The starting design is an 83-residue minibinder set against a Pseudomonadota octanoyltransferase. Its third helix lies across a largely hydrophobic patch of target helix and strand, with support from the other two helices and an N-terminal loop.

Target sequence: MSALIVRWLGSCDYLPIWQAMRRFTAARQGDTLDELWLLEHLPVYTTGARRRVDFQRPPNAIPVIETDRGGLITYHGPGQLVAYALLDLKRLKIGVRGLVTALEQATCKLLRQYGLLAQARPEAPGVYVDGAKIAFLGLRVRQGLSYHGLSLNVDLDLSPFAAIVPCGIAGLKVTRLLDLGVGAKVHEVAVPWLACFMEQLNFSSFSVAYALPTLKEACHAHA

Starting binder: RRRDRRDRRDRRDRRGFTEEDRERYEREAEEYEEEIKEIVDAAEDLNAIRREAKKQFAGIDDNLWAFLALQALGEYFERKRRR

Predicted starting complex, target first:
């Protein structure tokens, strides 16, 4: 019940991972274990369910994908840790706001370990260091089952953010761990981030899986 | 020539793991069982897991590094839970 499957997926195109999340969420049953997917994406802009696209300049060759997640337009690219939380919220006895808070607090706790004072903001979900946004959240919950999650800027090229107004907030500064004096790579940051995530959601154990779940695994988690 | 290298690297970074990748990493990870045990035995805290993984797994593929470090973290977390 408190067990988790963690998957390190490497560098991924957006569409196959999004499709895999939807398939897993549609197929999972009451005894299917929760999952956390850790990965990076190839460069992509995504919009959320509100589907406002406010480019301040052309997106160049970076694709723009309309998605079903919460939140507004954002950017993903190499050097950004992406954490997708595929959780049964009813089983965890939390709501959507509880999951948002847990993801923000896990990230704040991680940043404290790097010596950084970070804040969550109720009016603008995400994690901020000195007024600049370093982590971005967007979720979808269907019948108490979550997917999508959080992204944390580690050492990515930030210039694609200049073409958009992230979260619809004009003048919002964006930062990354590299600019704050932390030279770690995404795969190195993922490890302590996962530990913080485990604590926030009271997961007692996890196992590592090497690939996306099959439909069989989604239907028969305790087999 | 240098432009060609960058183009090839960009293409190879555009996919996630296939089933063949899974099988390869599973086989490779088996070779590190003792190193994982050493990391967990030596770790006094979670930061030690990351530091020891960086030392023990220097120079290996980043994806394999992630798998091994996550496995070590899982074993450390289980040990801490039992205390």
């Amino acid at each position: 019940m408190s067990a988790l499957i963690v998957r390190w997926l490497g560098s991924c195109d957006y569409l196959p991972i999004w499709q895999a999340m939807r398939r897993f969420t549609a197929a999972r049953q009451g005894d299917t274990l929760d999952e956390l997917w850790l990965l990076e994406h190839l460069p992509v802009y995504t919009t959320g369910a509100r589907r406002r696209v406010d480019f301040q300049r052309p997106p160049n060759a970076i694709p723009v994908i309309e998605t079903d997640r919460g939140g507004l337009i954002t950017y993903h690219g190499p050097g950004q840790l992406v954490a997708y939380a595929l959780l049964d919220l009813k089983r965890l006895k939390i709501g959507v706001r509880g999951l948002v808070t847990a993801l923000e607090q896990a990230t704040c706790k991680l940043l404290r370990q790097y010596g950084l004072l970070a804040q969550a903001r109720p009016e603008a979900p995400g994690v901020y260091v000195d007024g600049a946004k370093i982590a971005f959240l967007g979720l979808r919950v269907r019948q108490g089952l979550s997917y999508h999650g959080l992204s944390l800027n580690v050492d990515l090229d930030l210039s694609p953010f200049a073409a958009i107004v992230p979260c619809g907030i004009a003048g919002l500064k964006v930062t990354r761990l590299l600019d704050l004096g932390v030279g770690a790579k995404v795969h190195e940051v993922a490890v302590p981030w996962l530990a913080c995530f485990m604590e926030q959601l009271n997961f007692s154990s996890f196992s590592v899986a090497y690939a996306l779940p099959t439909l069989k695994e989604a239907c028969h988690a305790h087999a | 020539r240098r432009r060609d290298r960058r183009d090839r690297r960009d293409r190879r970074d555009r996919r996630g793991f296939t089933e063949e990748d899974r099988e390869r990493y599973e086989r490779e990870a088996e070779e590190y069982e003792e190193e994982i045990k050493e990391i967990v035995d030596a770790a006094e805290d979670l930061n030690a897991i990351r530091r020891e993984a960086k030392k023990q797994f220097a120079g290996i593929d980043d994806n394999l590094w992630a798998f091994l470090a996550l496995q070590a973290l899982g074993e450390y977390f289980e040990r801490k839970r039992r205390r």

Every structure and binding change here comes from a computer model's assessment of predicted interfaces, not from measurement. Mutations always refer to the binder.

What does p.Gly16Pro + p.Ile49Val + p.Asn63Asp do? The prediction hardly moves, so the start remains the working design. In the binder's loop, Pro16 rests against target Cys12, Asp13 and Leu42, and Phe17 takes over the backbone hydrogen bond to target Ser11. Asp63 preserves asparagine's hydrogen bond to target Trp8, while Val49 makes no lasting contact.

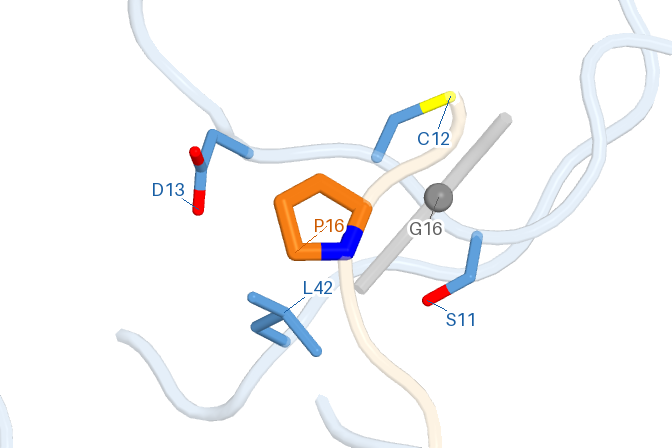
p.Gly16Pro near target Ser11, Cys12, Asp13 and Leu42, with the old side chain gray, the new one orange and target residues blue. Dashes in these pictures mark polar contacts in a single prediction; some don't hold up in repeat predictions, and the text doesn't count them.

How about p.Gly16Pro + p.Phe77Lys? This ties by the score and is set aside. The loop rearranges much as before. On helix 3, Lys77 leaves target Ser204 but still touches Met198, perhaps because its long carbon chain partly substitutes for the ring.

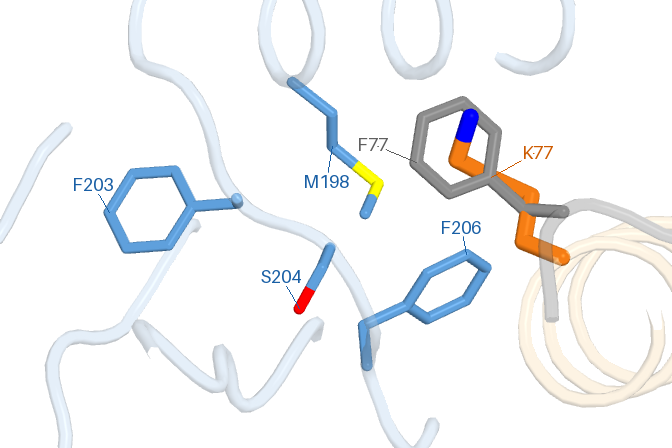
p.Phe77Lys beside target Met198, Ser204 and Phe206.

What follows from p.Leu73Trp + p.Glu78His? The modelled interaction gets much weaker, and the pair is dropped. Trp73 meets the same target residues as leucine (Val191, Leu194, Ala195 and Phe206), but the binder shifts, suggesting the ring is too bulky. His78 also loses glutamate's faint contacts, so the cause is not isolated.

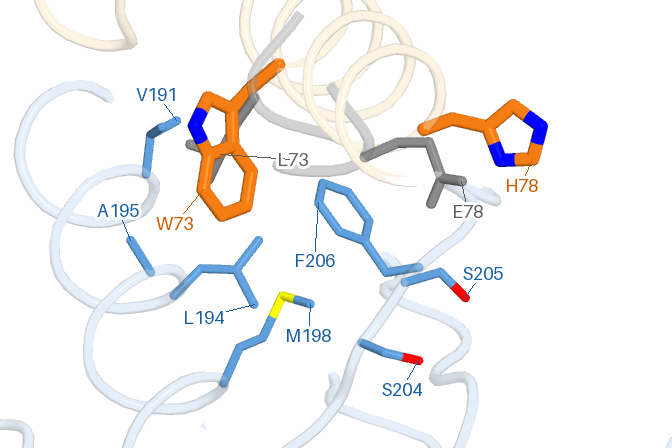
p.Leu73Trp + p.Glu78His with target Val191, Leu194, Ala195, Ser205 and Phe206.

Does p.Arg14Tyr + p.Leu46Ile change anything? Very little in the prediction, and the working design stands. Tyr14 trades contact with target Leu42 for packing and a backbone hydrogen bond with target Asp13. On helix 2, Ile46 touches target Ala195 just as leucine does.

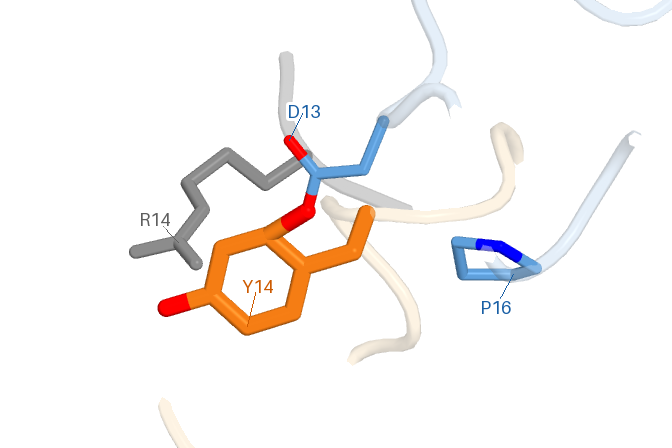
p.Arg14Tyr near target Asp13 and Pro16, with the old binder overlaid on the new pose.

Where does p.Arg50Met + p.Asn63Asp land? It comes out ahead in the prediction and becomes the working design. On helix 2, Met50 adds target Val191 to arginine's contact with Pro192, and an uncharged, flexible chain plausibly suits these nonpolar neighbours. Asp63 keeps the bond to target Trp8, and neither mutation is tested alone.

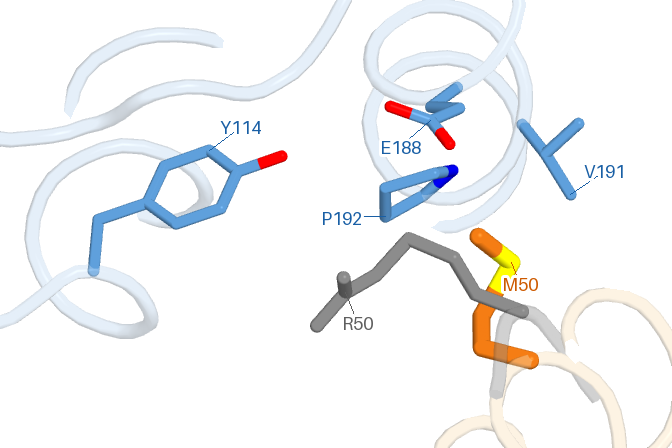
p.Arg50Met among target Glu188, Val191 and Pro192.

What comes of p.Arg15Asn + p.Phe67Met + p.Arg81Glu? The result is level by the score, and nothing carries forward. Asn15 reaches target Leu212 and Glu81 hydrogen-bonds to target Ser204, but Met67 lets go of target Trp8 while holding Tyr210. The gains and losses may cancel.

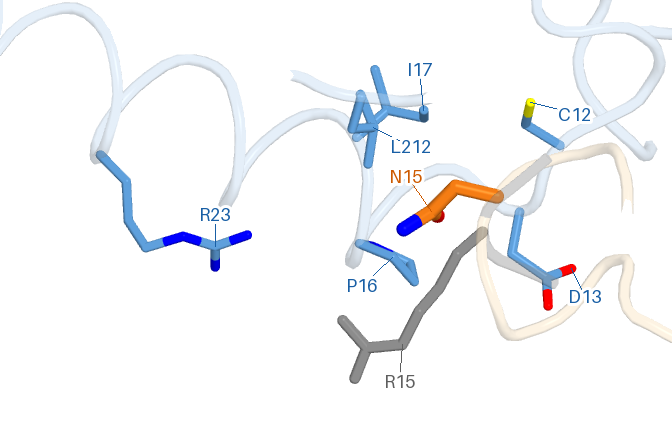
p.Arg15Asn with target Cys12, Asp13 and Leu212.

How does p.Gly16Pro + p.Phe17Leu + p.Gly74Ala fare? It is superior by the score, and all three enter the working design. Pro16 settles against target Asp13 and Leu42, while Leu17 gives up target Leu9, keeps Gly10 and bonds through its backbone to Ser11. Ala74, a better helix former than glycine, puts a methyl against target Phe206. Earlier sets containing proline only tied, so it may need these partners.

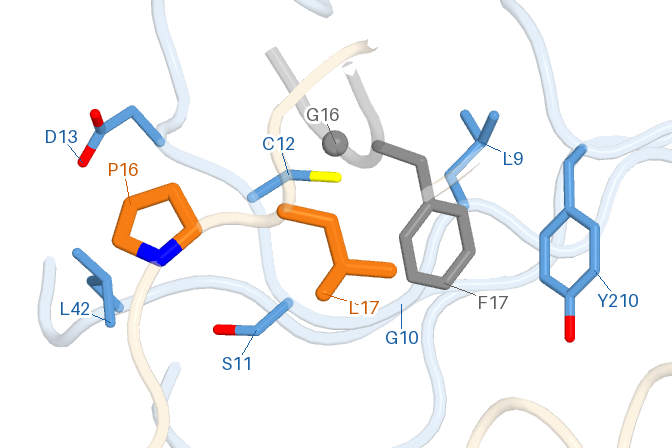
p.Phe17Leu and p.Gly16Pro along target Leu9, Gly10, Ser11, Asp13 and Leu42.

What happens with p.Tyr25Phe + p.Ala74Gln? The design falls behind in the prediction and is not kept. Phe25, on helix 1, still touches target Tyr210, and Gln74 even adds a hydrogen bond to the backbone of target Phe206. However, the binder's loop rearranges and Arg22 loses its bond to target Leu9, which may outweigh that addition.

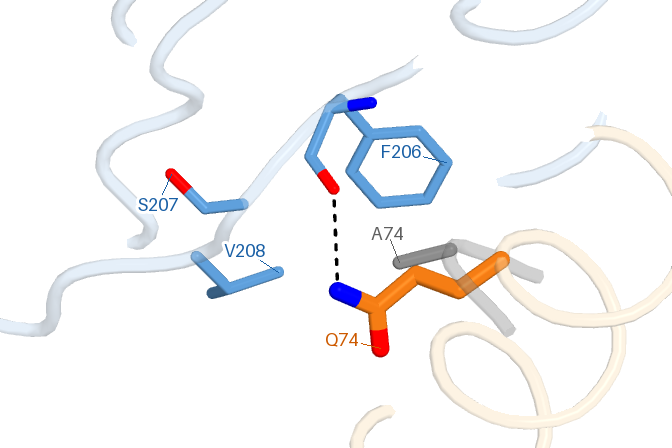
p.Ala74Gln beside target Phe206, Ser207 and Val208.

And p.Leu17Tyr + p.Glu33Gln + p.Gln71Val? This set is far inferior by the score and is discarded. Tyr17 loses leucine's hold on target Gly10 and Ser11, though Val71 retains target Val208. The binder moves, bringing Gln33 to target Arg112 and Gln113, and binder Glu35 near the like-charged target Glu199. Size alone is a doubtful explanation, since the starting design accommodates Phe17.

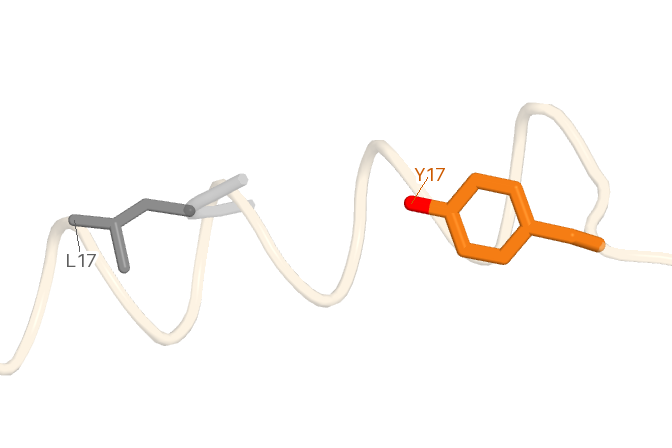
p.Leu17Tyr, with the old binder overlaid on the new pose and no target residue near enough to draw.

What is the effect of p.Asp63Ile + p.Phe77Leu? Modelled binding weakens sharply, so the working design stays. Isoleucine's side chain cannot hydrogen-bond, and the bonds from position 63 to target Trp8 and Tyr210 disappear. Leu77 keeps target Met198 and swaps Ala195 for Phe206. With lysine tolerated there earlier, Ile63 is the likelier cause.

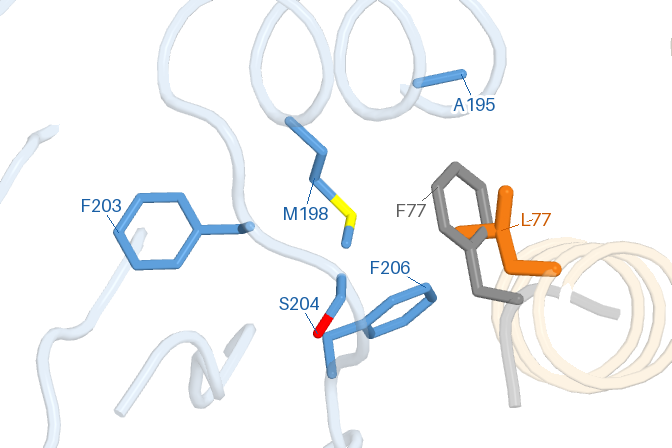
p.Phe77Leu with target Ala195, Met198 and Phe206.

How does the interface take p.Arg15Gln + p.Leu70Val? The pair finishes far behind in the prediction and is left out. Position 15 only grazes target Ser11 either way. Val70 loses target Val191, keeps Val208 and picks up Trp8 and Phe206 as the binder shifts and its loop loses contacts. Leucine's longer reach may be needed to bridge the target's helix and strand.

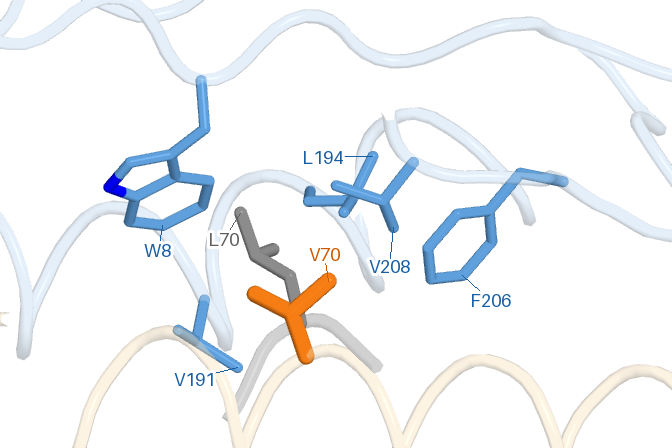
p.Leu70Val amid target Trp8, Val191, Phe206 and Val208.

Does p.Leu73Met + p.Ala74Gly make a difference? The modelled interaction is about as strong, and neither is adopted. Met73 retains leucine's partners and adds target Ala195, while Gly74 nearly loses target Phe206. Flexible methionine seems to fit, though it could be offsetting the missing methyl.

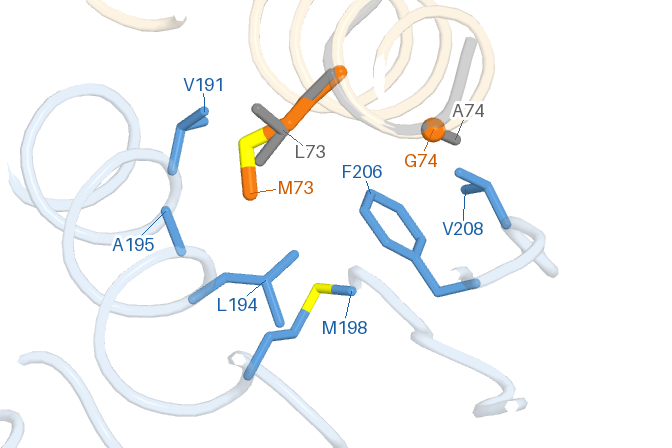
p.Leu73Met + p.Ala74Gly against target Val191, Leu194, Ala195 and Phe206.

What about p.Asp62Ser + p.Leu73Arg + p.Glu78Gly? This is markedly inferior by the score and goes no further. Ser62 still touches target His187. Arg73 bonds to the backbone of target Val191 but loses Leu194, placing a charge in a hydrophobic patch, probably at a cost. Gly78, which lacks steady target contact, may also loosen the helix.

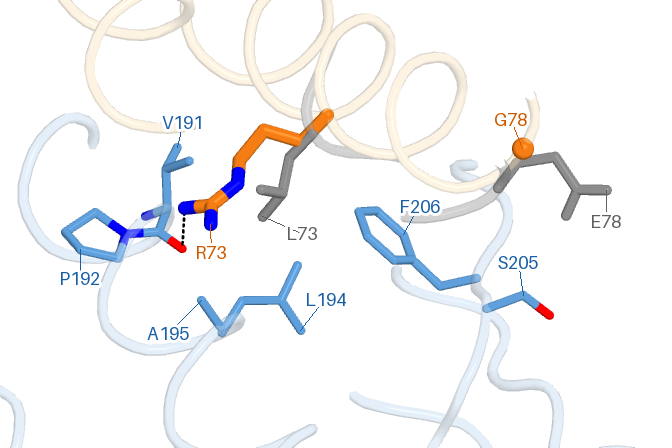
p.Leu73Arg + p.Glu78Gly with target Val191, Leu194, Ser205 and Phe206.

Where does p.Asp62Asn + p.Phe67Tyr leave things? The prediction is essentially unchanged, and the working design is retained. Asn62 gains a hydrogen bond to target His187, while Tyr67 keeps target Val208 and Tyr210 but drops Ala209. These conservative swaps appear to be tolerated together.

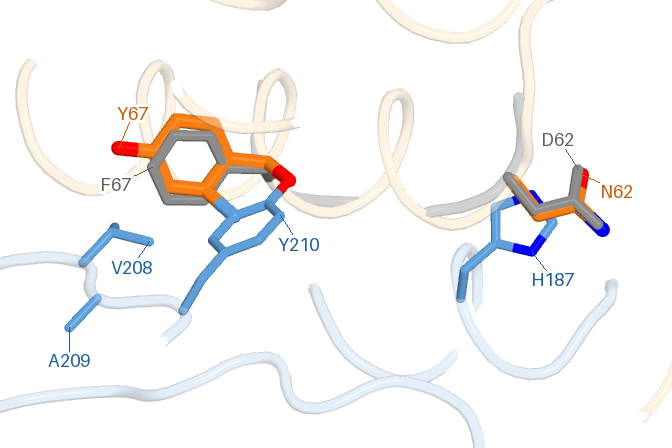
p.Phe67Tyr + p.Asp62Asn near target His187, Val208, Ala209 and Tyr210.

What does p.Asp63Met + p.Trp65Tyr + p.Ala66Val bring? The modelled interaction becomes far weaker, and the set is rejected. Met63 forfeits the hydrogen bonds to target Trp8 and Tyr210, Tyr65 loses target His187, and the bulkier Val66 picks it up as the binder shifts. The echo of Ile63 suggests that position 63 needs a polar group, although the other mutations may contribute.

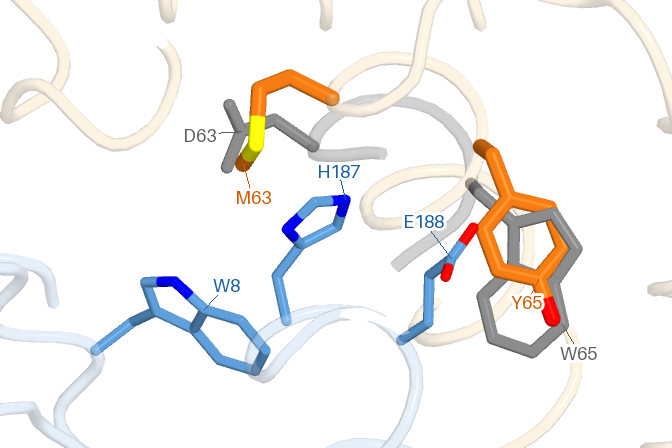
p.Trp65Tyr + p.Asp63Met near target Trp8, His187 and Glu188, with the old binder overlaid on the new pose.

How does p.Arg22Phe + p.Trp65Phe turn out? The modelled interaction gets stronger, and this becomes the working design. On helix 1, Phe22 trades arginine's hydrogen bond to the backbone of target Leu9 for packing against Leu9, Tyr210 and Ala211, a natural setting for an aromatic ring. The smaller Phe65 keeps target His187 and releases Glu188, which binder Lys54 now touches. Either mutation could account for the gain.

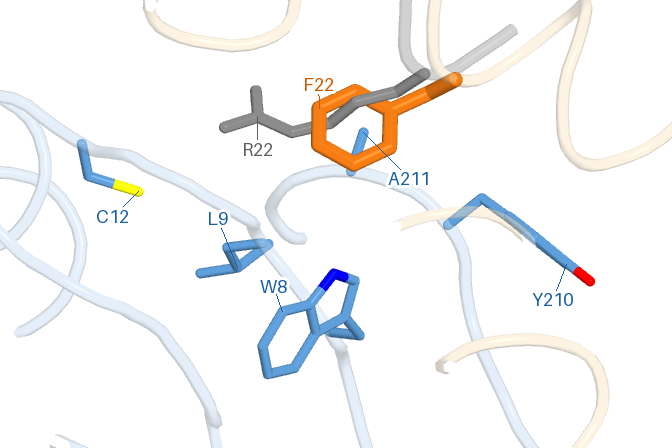
p.Arg22Phe among target Leu9, Tyr210 and Ala211.

That round gives the best design overall, far ahead of the start in the prediction and with a confidently modelled interface. It carries p.Gly16Pro + p.Phe17Leu + p.Arg22Phe + p.Arg50Met + p.Asn63Asp + p.Trp65Phe + p.Gly74Ala.

Final binder: RRRDRRDRRDRRDRRPLTEEDFERYEREAEEYEEEIKEIVDAAEDLNAIMREAKKQFAGIDDDLFAFLALQALAEYFERKRRR

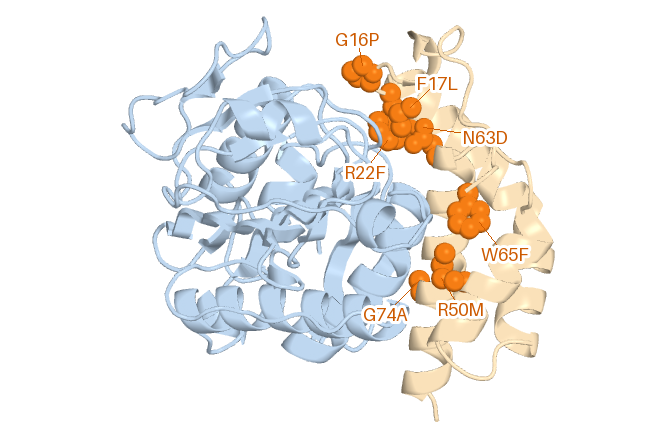
The final complex, with the target pale blue, the binder pale orange and side chains that differ from the start as orange spheres.

For this target, the predictions favor a hydrophobic face on binder helix 3: leucine at 70 against target Val191, leucine or methionine at 73 against target Leu194 and Phe206, a small residue at 74, and an aromatic ring at 67 beside target Tyr210. Beside that face, they favor aspartate or asparagine at 63 to hydrogen-bond with target Trp8. The best design adds Met50 over target Val191 and Pro192, Phe22 between target Leu9 and Tyr210, Phe65 on target His187, and a Pro16–Leu17 loop near target Leu42. Binder positions 62 and 77 look more forgiving.

Because mutations came in groups, the warnings are inferences. The predictions argue most against a nonpolar residue at 63, tryptophan or arginine at 73, and valine at 70, with less clear cases against tyrosine at 17 and glutamine at 74.